# Designing a nanobody against a DUF1905 protein

The target is a small DUF1905 domain-containing protein from Actinomycetota. Its binding site combines a glycine-rich loop that carries a phenylalanine with a neighbouring patch of aromatic side chains, mostly on β-strands.

Target sequence: MDIVFDAELWVWDARRADTWTFVSLPADASDEISDLTEGSRPGFGSVRVRVRVGATTWTTSVFPDKARGCYVLPVKRAVREAEGLHPGDTTAVTLEVLTRPA

Starting nanobody: QVQLQESGGGLVQAGGSLRLSCAASGNSISDDSMGWYRQAPGKEREFVAAIYDIGFPYYADSVKGRFTISRDNAKNTVYLQMNSLKPEDTAVYYCASDNLRYWGQGTQVTVSS

Folding the sequences together gives this model.
């Protein structure tokens, strides 16, 4: 099942040496992931996903961010470079949750 | 079976530092999200820090800026560097993983005032 949304790229903490770039999942997408994974909850709350942005597909995890109240999706440098994406840009995101049966 | 073994706990004065280690045996942890919980007497186990499979560290607000989680995949080990320790950090610290339903036996950290 695919979860589709538009999201803006942002940098976790631009003043830190090891910065990360994310998109935030909107509330409805975050709720859907939480509902789909309720019976398979991992210890720290990460959920494996297959992601498509533009022409690029890859596998990663989404993570709960308590301060934002949503899941966040890391967008690695290779994907950003391949798709010409920078912090502040908006892109369409397609997610497929990779959940194993309980 | 994979086993997790915590070490590095002890007694330390407030303001001091300790480094906890979590050595995994059996399966590799390089593709797993790993982390630490702690439990003080009479309290529920609480999240401390995680290092996610992609290498992203995430911290509870109560330890942010004082604790640093890291991993050495070649040694199949996760570390928790604890600086500026407070008496409120006193607890048994447990290593855990997303893919493993097993907790280690824990390592006691006691911070005296």
């Amino acid at each position: 099942m695919d979860i589709v949304f538009d999201a803006e790229l942002w940098v976790w903490d631009a003043r830190r040496a090891d910065t990360w770039t994310f998109v935030s999942l909107p509330a409805d997408a975050s709720d859907e992931i939480s509902d789909l994974t309720e019976g398979s909850r991992p210890g720290f709350g990460s959920v494996r996903v297959r992601v498509r942005v533009g022409a690029t597909t890859w596998t990663t995890s989404v993570f709960p961010d308590k301060a934002r109240g949503c899941y966040v999706l890391p967008v690695k440098r290779a994907v950003r470079e391949a798709e010409g994406l920078h912090p502040g840009d908006t892109t369409a995101v397609t997610l497929e949750v990779l959940t194993r049966p309980a | 079976q994979v086993q997790l073994q915590e070490s590095g706990g002890g007694l330390v004065q407030a303001g001091g530092s300790l480094r906890l280690s979590c050595a995994a045996s059996g399966n590799s942890i390089s593709d797993d999200s790993m982390g630490w919980y702690r439990q003080a007497p009479g309290k529920e186990r609480e999240f401390v820090a995680a290092i996610y499979d992609i290498g992203f560290p995430y911290y509870a607000d109560s330890v942010k800026g004082r604790f640093t989680i890291s991993r050495d995949n070649a040694k199949n080990t996760v570390y928790l560097q604890m600086n500026s320790l407070k008496p409120e950090d006193t607890a048994v610290y447990y290593c855990a993983s997303d893919n493993l339903r097993y907790w280690g036996q824990g390592t006691q950290v006691t911070v005296s005032s």

All structures and binding outcomes here are computed predictions, with no experimental measurement behind them. Numbering is sequential along each chain and follows no antibody scheme. Each variant is compared with its parent, the best design up to that point, and all mutations are in the nanobody.

In the starting model, nanobody Y37, F47, A50, Y52, A96 and D98 surround target F44, on the loop. From CDR2, I54 and F56 lie on the aromatic patch formed by target W12, W20, F22 and F63, while D53 pairs with target R48.

## CDR2 and CDR3 across the site

The first variant combines D53P, F56S and D98E, and its predicted affinity is far lower. In the parent, D53 forms a salt bridge with target R48 and a hydrogen bond to S61, while F56 rests on target W12, W20 and F22. D98 hydrogen-bonds to the target's G43 and F44 backbone and to S46. Proline removes a charge and serine removes a ring, whereas glutamate keeps the acid. The model cannot place this variant reliably, so its new contacts are unknown.

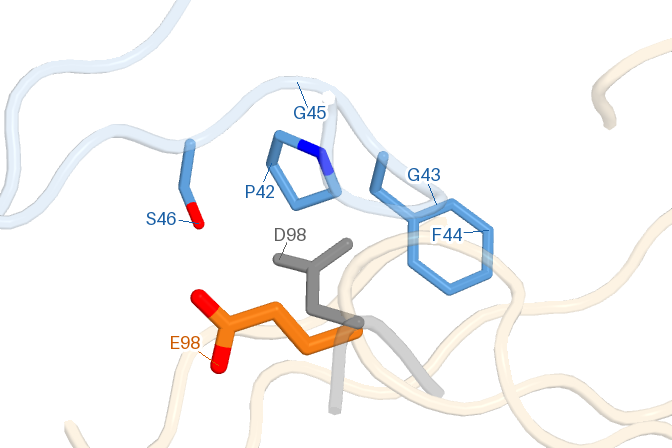
D98E laid onto the parent's pose beside target P42 to S46, with the old side chain gray, the new one orange and target residues blue. Each close-up shows one of several predicted models, with close polar atoms joined by dashes; some don't hold up in repeat predictions, and the text doesn't count them.

S33F, G35N and D98T together are predicted to weaken binding greatly. S33 and G35, both in CDR1, only graze target F44, with S33 also near S46. Larger side chains there may crowd the loop, and threonine lacks the carboxylate that D98 offers it. No dependable pose emerges to test either idea.

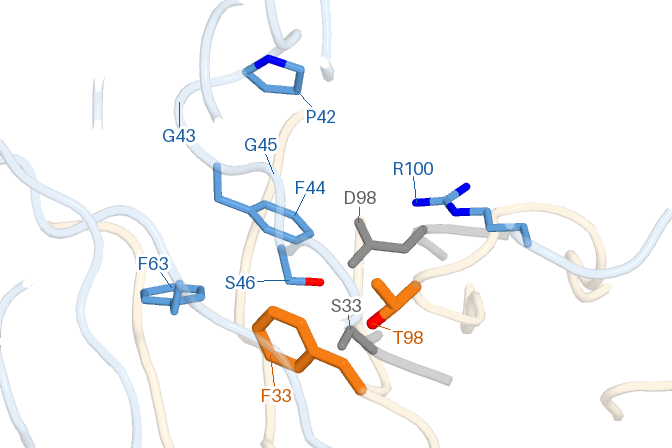
D98T and S33F beside the target's P42 to S46 loop, F63 and R100.

With F56Y, P57Q and Y58F, the nanobody is much less likely to bind, by the model. The aromatic swaps look mild, but one adds a hydroxyl at the target's hydrophobic patch and the other removes one from Y58, which hydrogen-bonds to target D65 and the K66 backbone. Replacing P57, which lightly touches target W20, may also loosen CDR2. The complex is too uncertain to separate these effects.

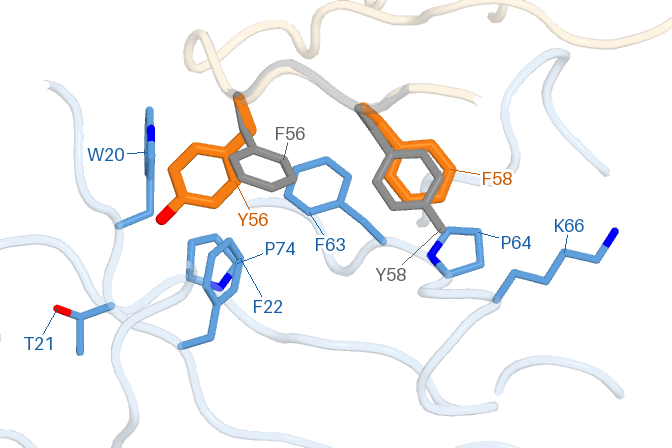
F56Y and Y58F laid onto the parent's pose near target W20, F22, F63 and K66.

The combination D53S, Y58H and D98K is predicted to be strongly deleterious. Serine gives up the salt bridge to target R48, and histidine cannot reach as far as tyrosine toward target D65. Lysine puts a hydrogen-bond donor where D98 offered acceptors to the target loop. Any of these could contribute, and the binding mode is unresolved.

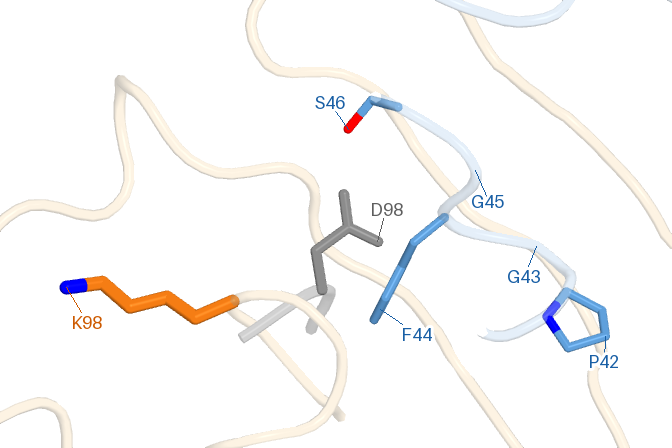
D98K facing target P42, G43, F44, G45 and S46.

## Y52 and its CDR2 neighbours

Predicted affinity is far lower for Y52N with R101K. Y52 spans both halves of the site, contacting target F44, S46 and F63 and hydrogen-bonding to the F44 backbone. Asparagine has much less surface for that job. Lysine keeps the charge of R101 but may not reproduce its hydrogen bond to the target R41 backbone. These remain inferences, since the variant finds no clear position.

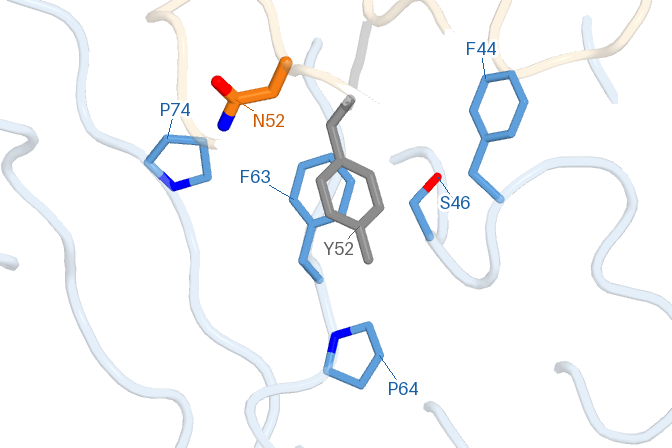
Y52N near target F44, S46 and F63.

G35N, Y52L and Y58D are jointly predicted to weaken binding. Leucine keeps position 52 hydrophobic but has no ring or hydroxyl. Aspartate at 58 replaces a ring lying on target W12 and could repel target D65, and asparagine at 35 again adds bulk beside target F44. The pose is again unreliable.

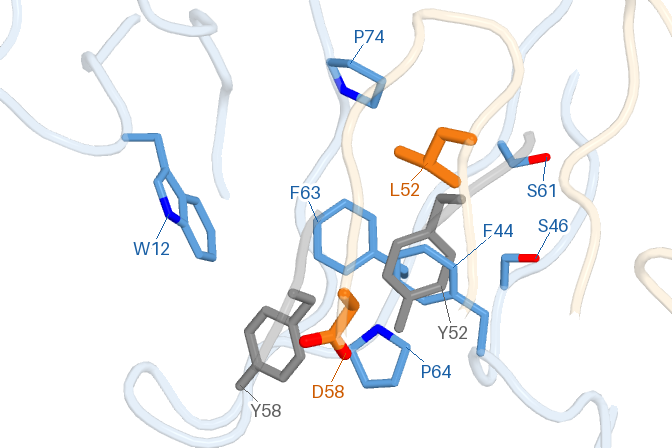
Y52L and Y58D with target W12, F44, S46 and F63.

A variant carrying Y52R, D98I and R101N is far less likely to bind, by the model. It alters much of the parent's hydrogen bonding to the target loop: the isoleucine side chain cannot accept a bond, asparagine is much shorter than R101, and arginine brings a charge between target F44 and F63. The model offers no trustworthy arrangement for the new residues.

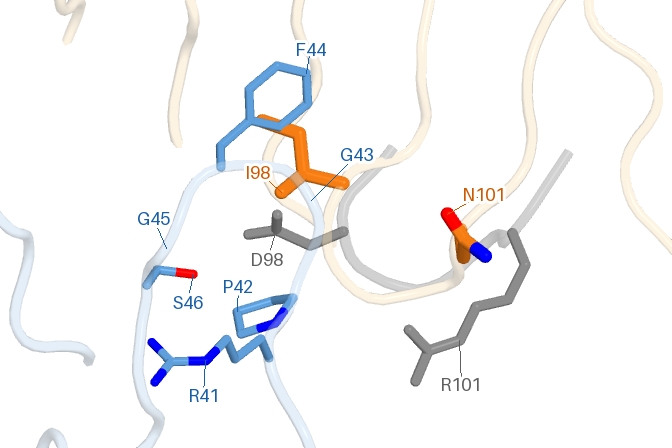
D98I and R101N laid onto the parent's pose along target R41 to S46.

Pairing I54S with F56M is predicted to be highly deleterious. I54 covers target W20, F63 and P74, and F56 continues that cover over target W12 and F22. A small polar residue and a flexible chain probably fit this aromatic surface poorly, though no firm pose confirms it.

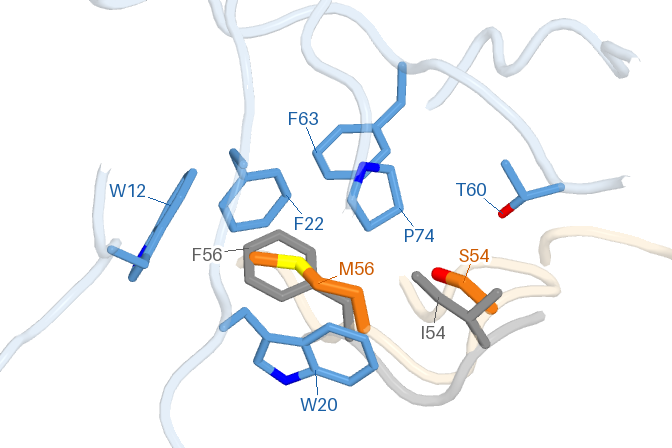
F56M and I54S against target W12, W20, F22, F63 and P74.

For Y52E, D53S and Y58N, predicted affinity is lower. The variant removes the rings that lie on target F44, F63 and W12, along with the acid paired with target R48. Glutamate at 52 would also put a charge in largely nonpolar surroundings. Its placement is uncertain, and the starting design remains the parent.

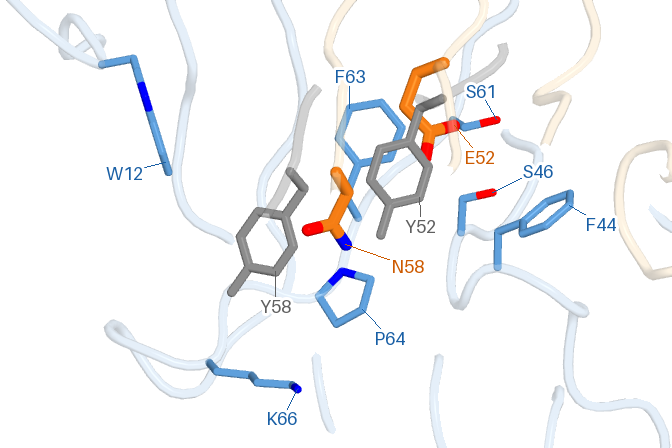
Y52E and Y58N near target W12, F44, F63 and K66.

## Around target F44 and F63

A50V with D98E is predicted to strengthen binding. Valine keeps alanine's contact with target F44 and offers more nonpolar surface. The longer E98 gives up contact with target P42 and the bond to G43. It now hydrogen-bonds to the target backbone at F44, G45 and S46, and keeps the bond to the S46 side chain. A carboxylate suits a loop that presents backbone NH groups, though the gain cannot be assigned to either mutation. The first variant also contained D98E, so its loss more likely came from D53P or F56S. A50V and D98E both pass into the new parent.

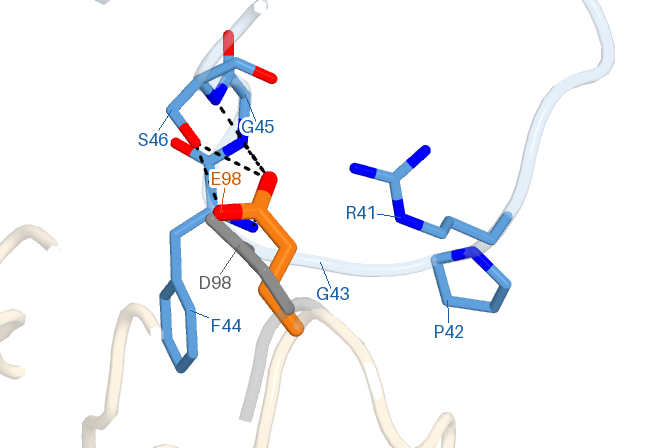
D98E along the target loop from R41 to S46.

I54V plus S97A is predicted to be neutral. The smaller valine stays on target W20 and F63 but no longer reaches P74, and position 97 makes no persistent target contact with either side chain. A slightly smaller branched residue appears tolerable at 54. Neither mutation is kept.

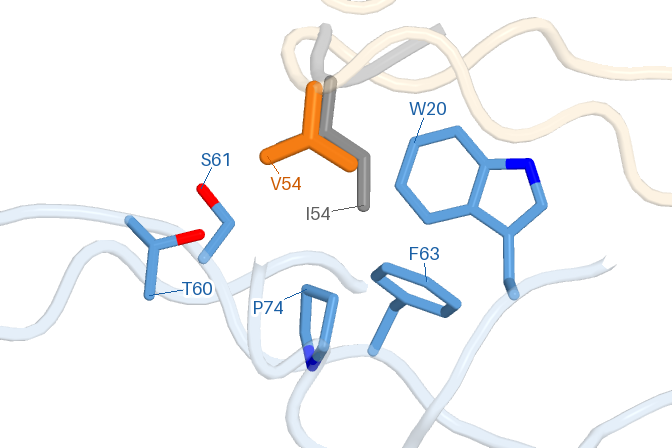
I54V beside target W20, F63 and P74.

G35D and D53Q make the nanobody less likely to bind, by the model. Glutamine loses the salt bridge to target R48, instead bonding to the target S61 backbone and lying against F63 and P74. D35 has no lasting target contact, and the whole nanobody sits differently. The missing charge pair, or a new acid where glycine lay beside target F44, could explain the shift.

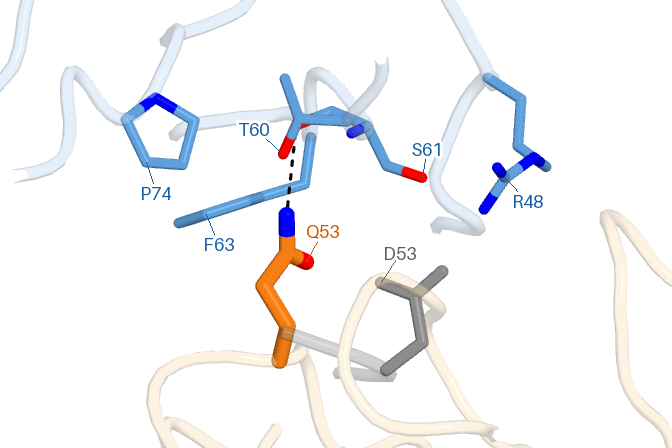
D53Q among target R48, S61, F63 and P74.

Y52H with S97A is predicted to be deleterious. Histidine keeps the contact with target F63 but loses tyrosine's contacts with F44 and S46, including the backbone hydrogen bond. Nanobody D53 also loses its bond to target S61. Since S97A appeared in a neutral variant and lies off the interface, the shorter ring is the likelier cause in this context.

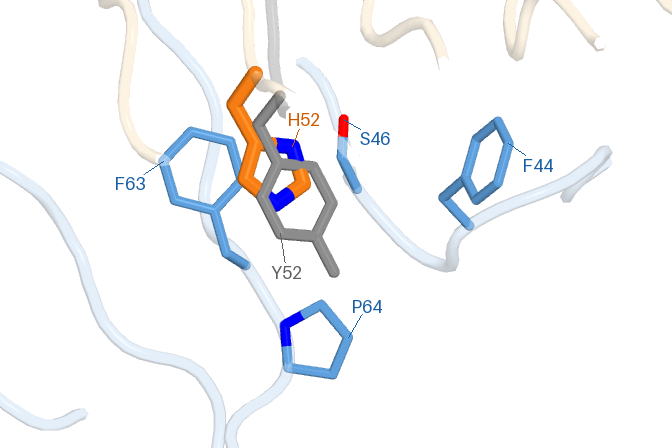
Y52H with target F44, S46, F63 and P64.

Combining Y52H with Y58N and Y102M gives higher predicted affinity. H52 again touches only target F63. N58 gives up tyrosine's contacts with target W12, D65 and K66, and M102 just brushes target P42. These local changes do not explain the gain, but new contacts appear elsewhere: nanobody D31 lies against target R48, S33 hydrogen-bonds to target S46, and the I54 backbone bonds to target W20. Removing the bulky tyrosines may let the nanobody settle closer at these points, which would make the effect of H52 depend on its neighbours. All three mutations are carried forward.

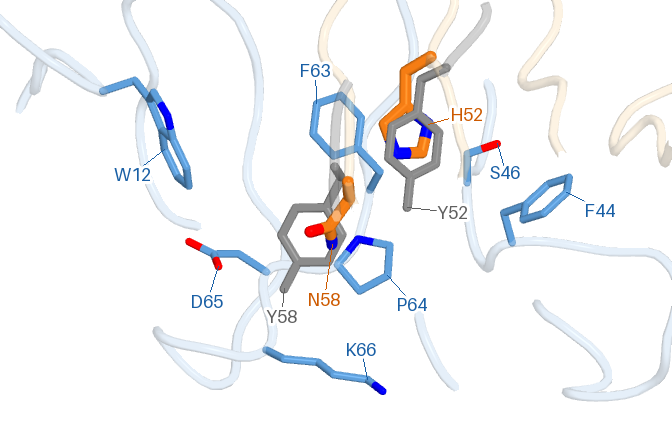
Y52H and Y58N near target W12, F44, F63, D65 and K66.

## The aromatic patch and the rim of the loop

P57R and R101L are predicted to weaken binding sharply. P57 rests on target W20 in this parent. Arginine instead forms a salt bridge with target D18 but also comes close to the like-charged target R16. L101 skims target R41 and P42, losing arginine's light contact with the target's C-terminal tail. The recently gained contacts of nanobody D31, S33 and the I54 backbone all disappear, suggesting a disturbed fit that the new salt bridge cannot offset.

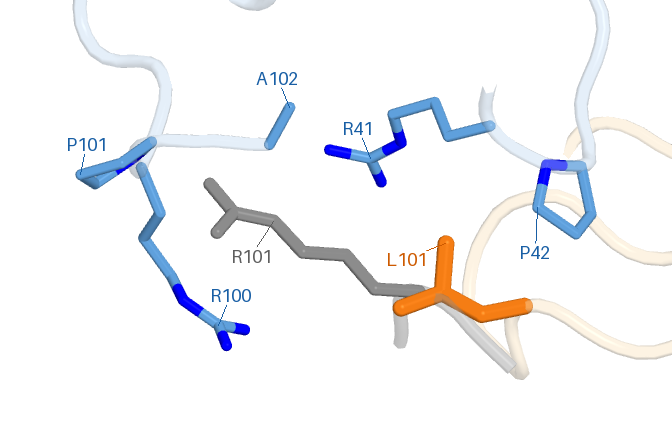
R101L near target R41, P42, R100, P101 and A102.

Predicted affinity is much lower with F56Q and P57V. In the parent, F56 contacts target W12, W20, F22 and F63, with P57 beside it on W20. A polar amide is a poor match for those rings, and valine lacks proline's backbone constraint. Both plausibly contribute, although the model settles on no reliable complex.

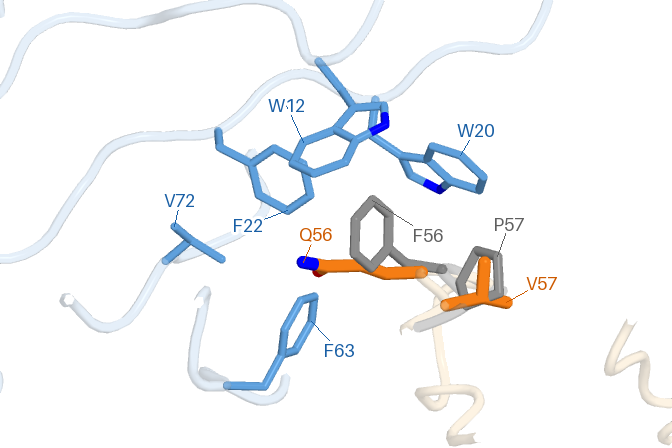
F56Q and P57V laid onto the parent's pose beside target W12, W20, F22 and F63.

I54V together with A96R is predicted to be beneficial. V54 keeps the backbone bond to target W20 and the contacts with W20, F63 and P74, losing only F22. R96 still lies against target F44 and now reaches the backbone of S40 and P42, whose carbonyls suit arginine's donors. Nanobody Y37 gains contact with target P42, D53 bonds to the target S61 backbone, and R101 bonds to the target R100 backbone, while E98 loses its bond to the S46 side chain. The earlier neutral result with I54V points toward A96R as the source of the gain, but no variant isolates it. Both mutations are kept.

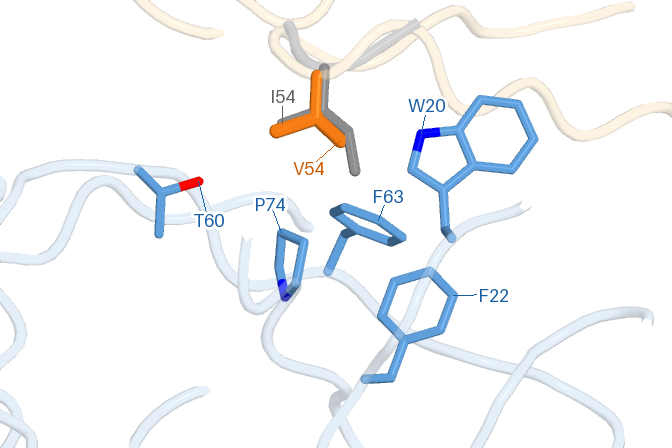
I54V with target W20, F22, F63 and P74.

## The assembled interface

This last variant is the best overall, carrying A50V, Y52H, I54V, Y58N, A96R, D98E and Y102M. Its predicted affinity is far higher than the starting design's, and the model places its interface with confidence.

Final nanobody: QVQLQESGGGLVQAGGSLRLSCAASGNSISDDSMGWYRQAPGKEREFVAVIHDVGFPNYADSVKGRFTISRDNAKNTVYLQMNSLKPEDTAVYYCRSENLRMWGQGTQVTVSS

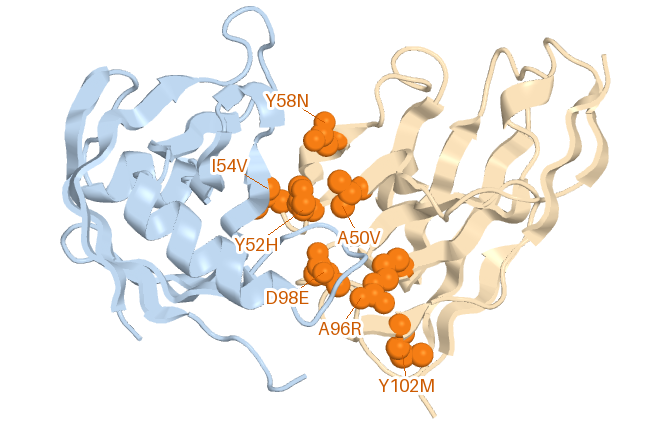
The whole final complex, with the target pale blue, the nanobody pale orange and side chains that differ from the start as orange spheres.

## What this target wants from a binder

At the loop, the predictions favor a nonpolar pocket for target F44, lined by nanobody Y37, F47, V50 and the stem of R96, together with partners for the loop backbone. An acid at 98 meets target F44 to S46, and arginine at 96 meets target S40 and P42.

At the aromatic patch, they favor phenylalanine at nanobody position 56, proline at 57 and valine or isoleucine at 54, with aspartate at 53 facing target R48. Position 52 is best served by a ring against target F63, although histidine is favored only alongside N58 and M102. The starting contacts of Y58 appear dispensable in that combination.

The predictions argue against removing the acid at 53 or 98, replacing F56, P57 or R101, and enlarging G35. Every variant making such a change fares worse, but each carries other mutations too, so these are cautions drawn from combinations.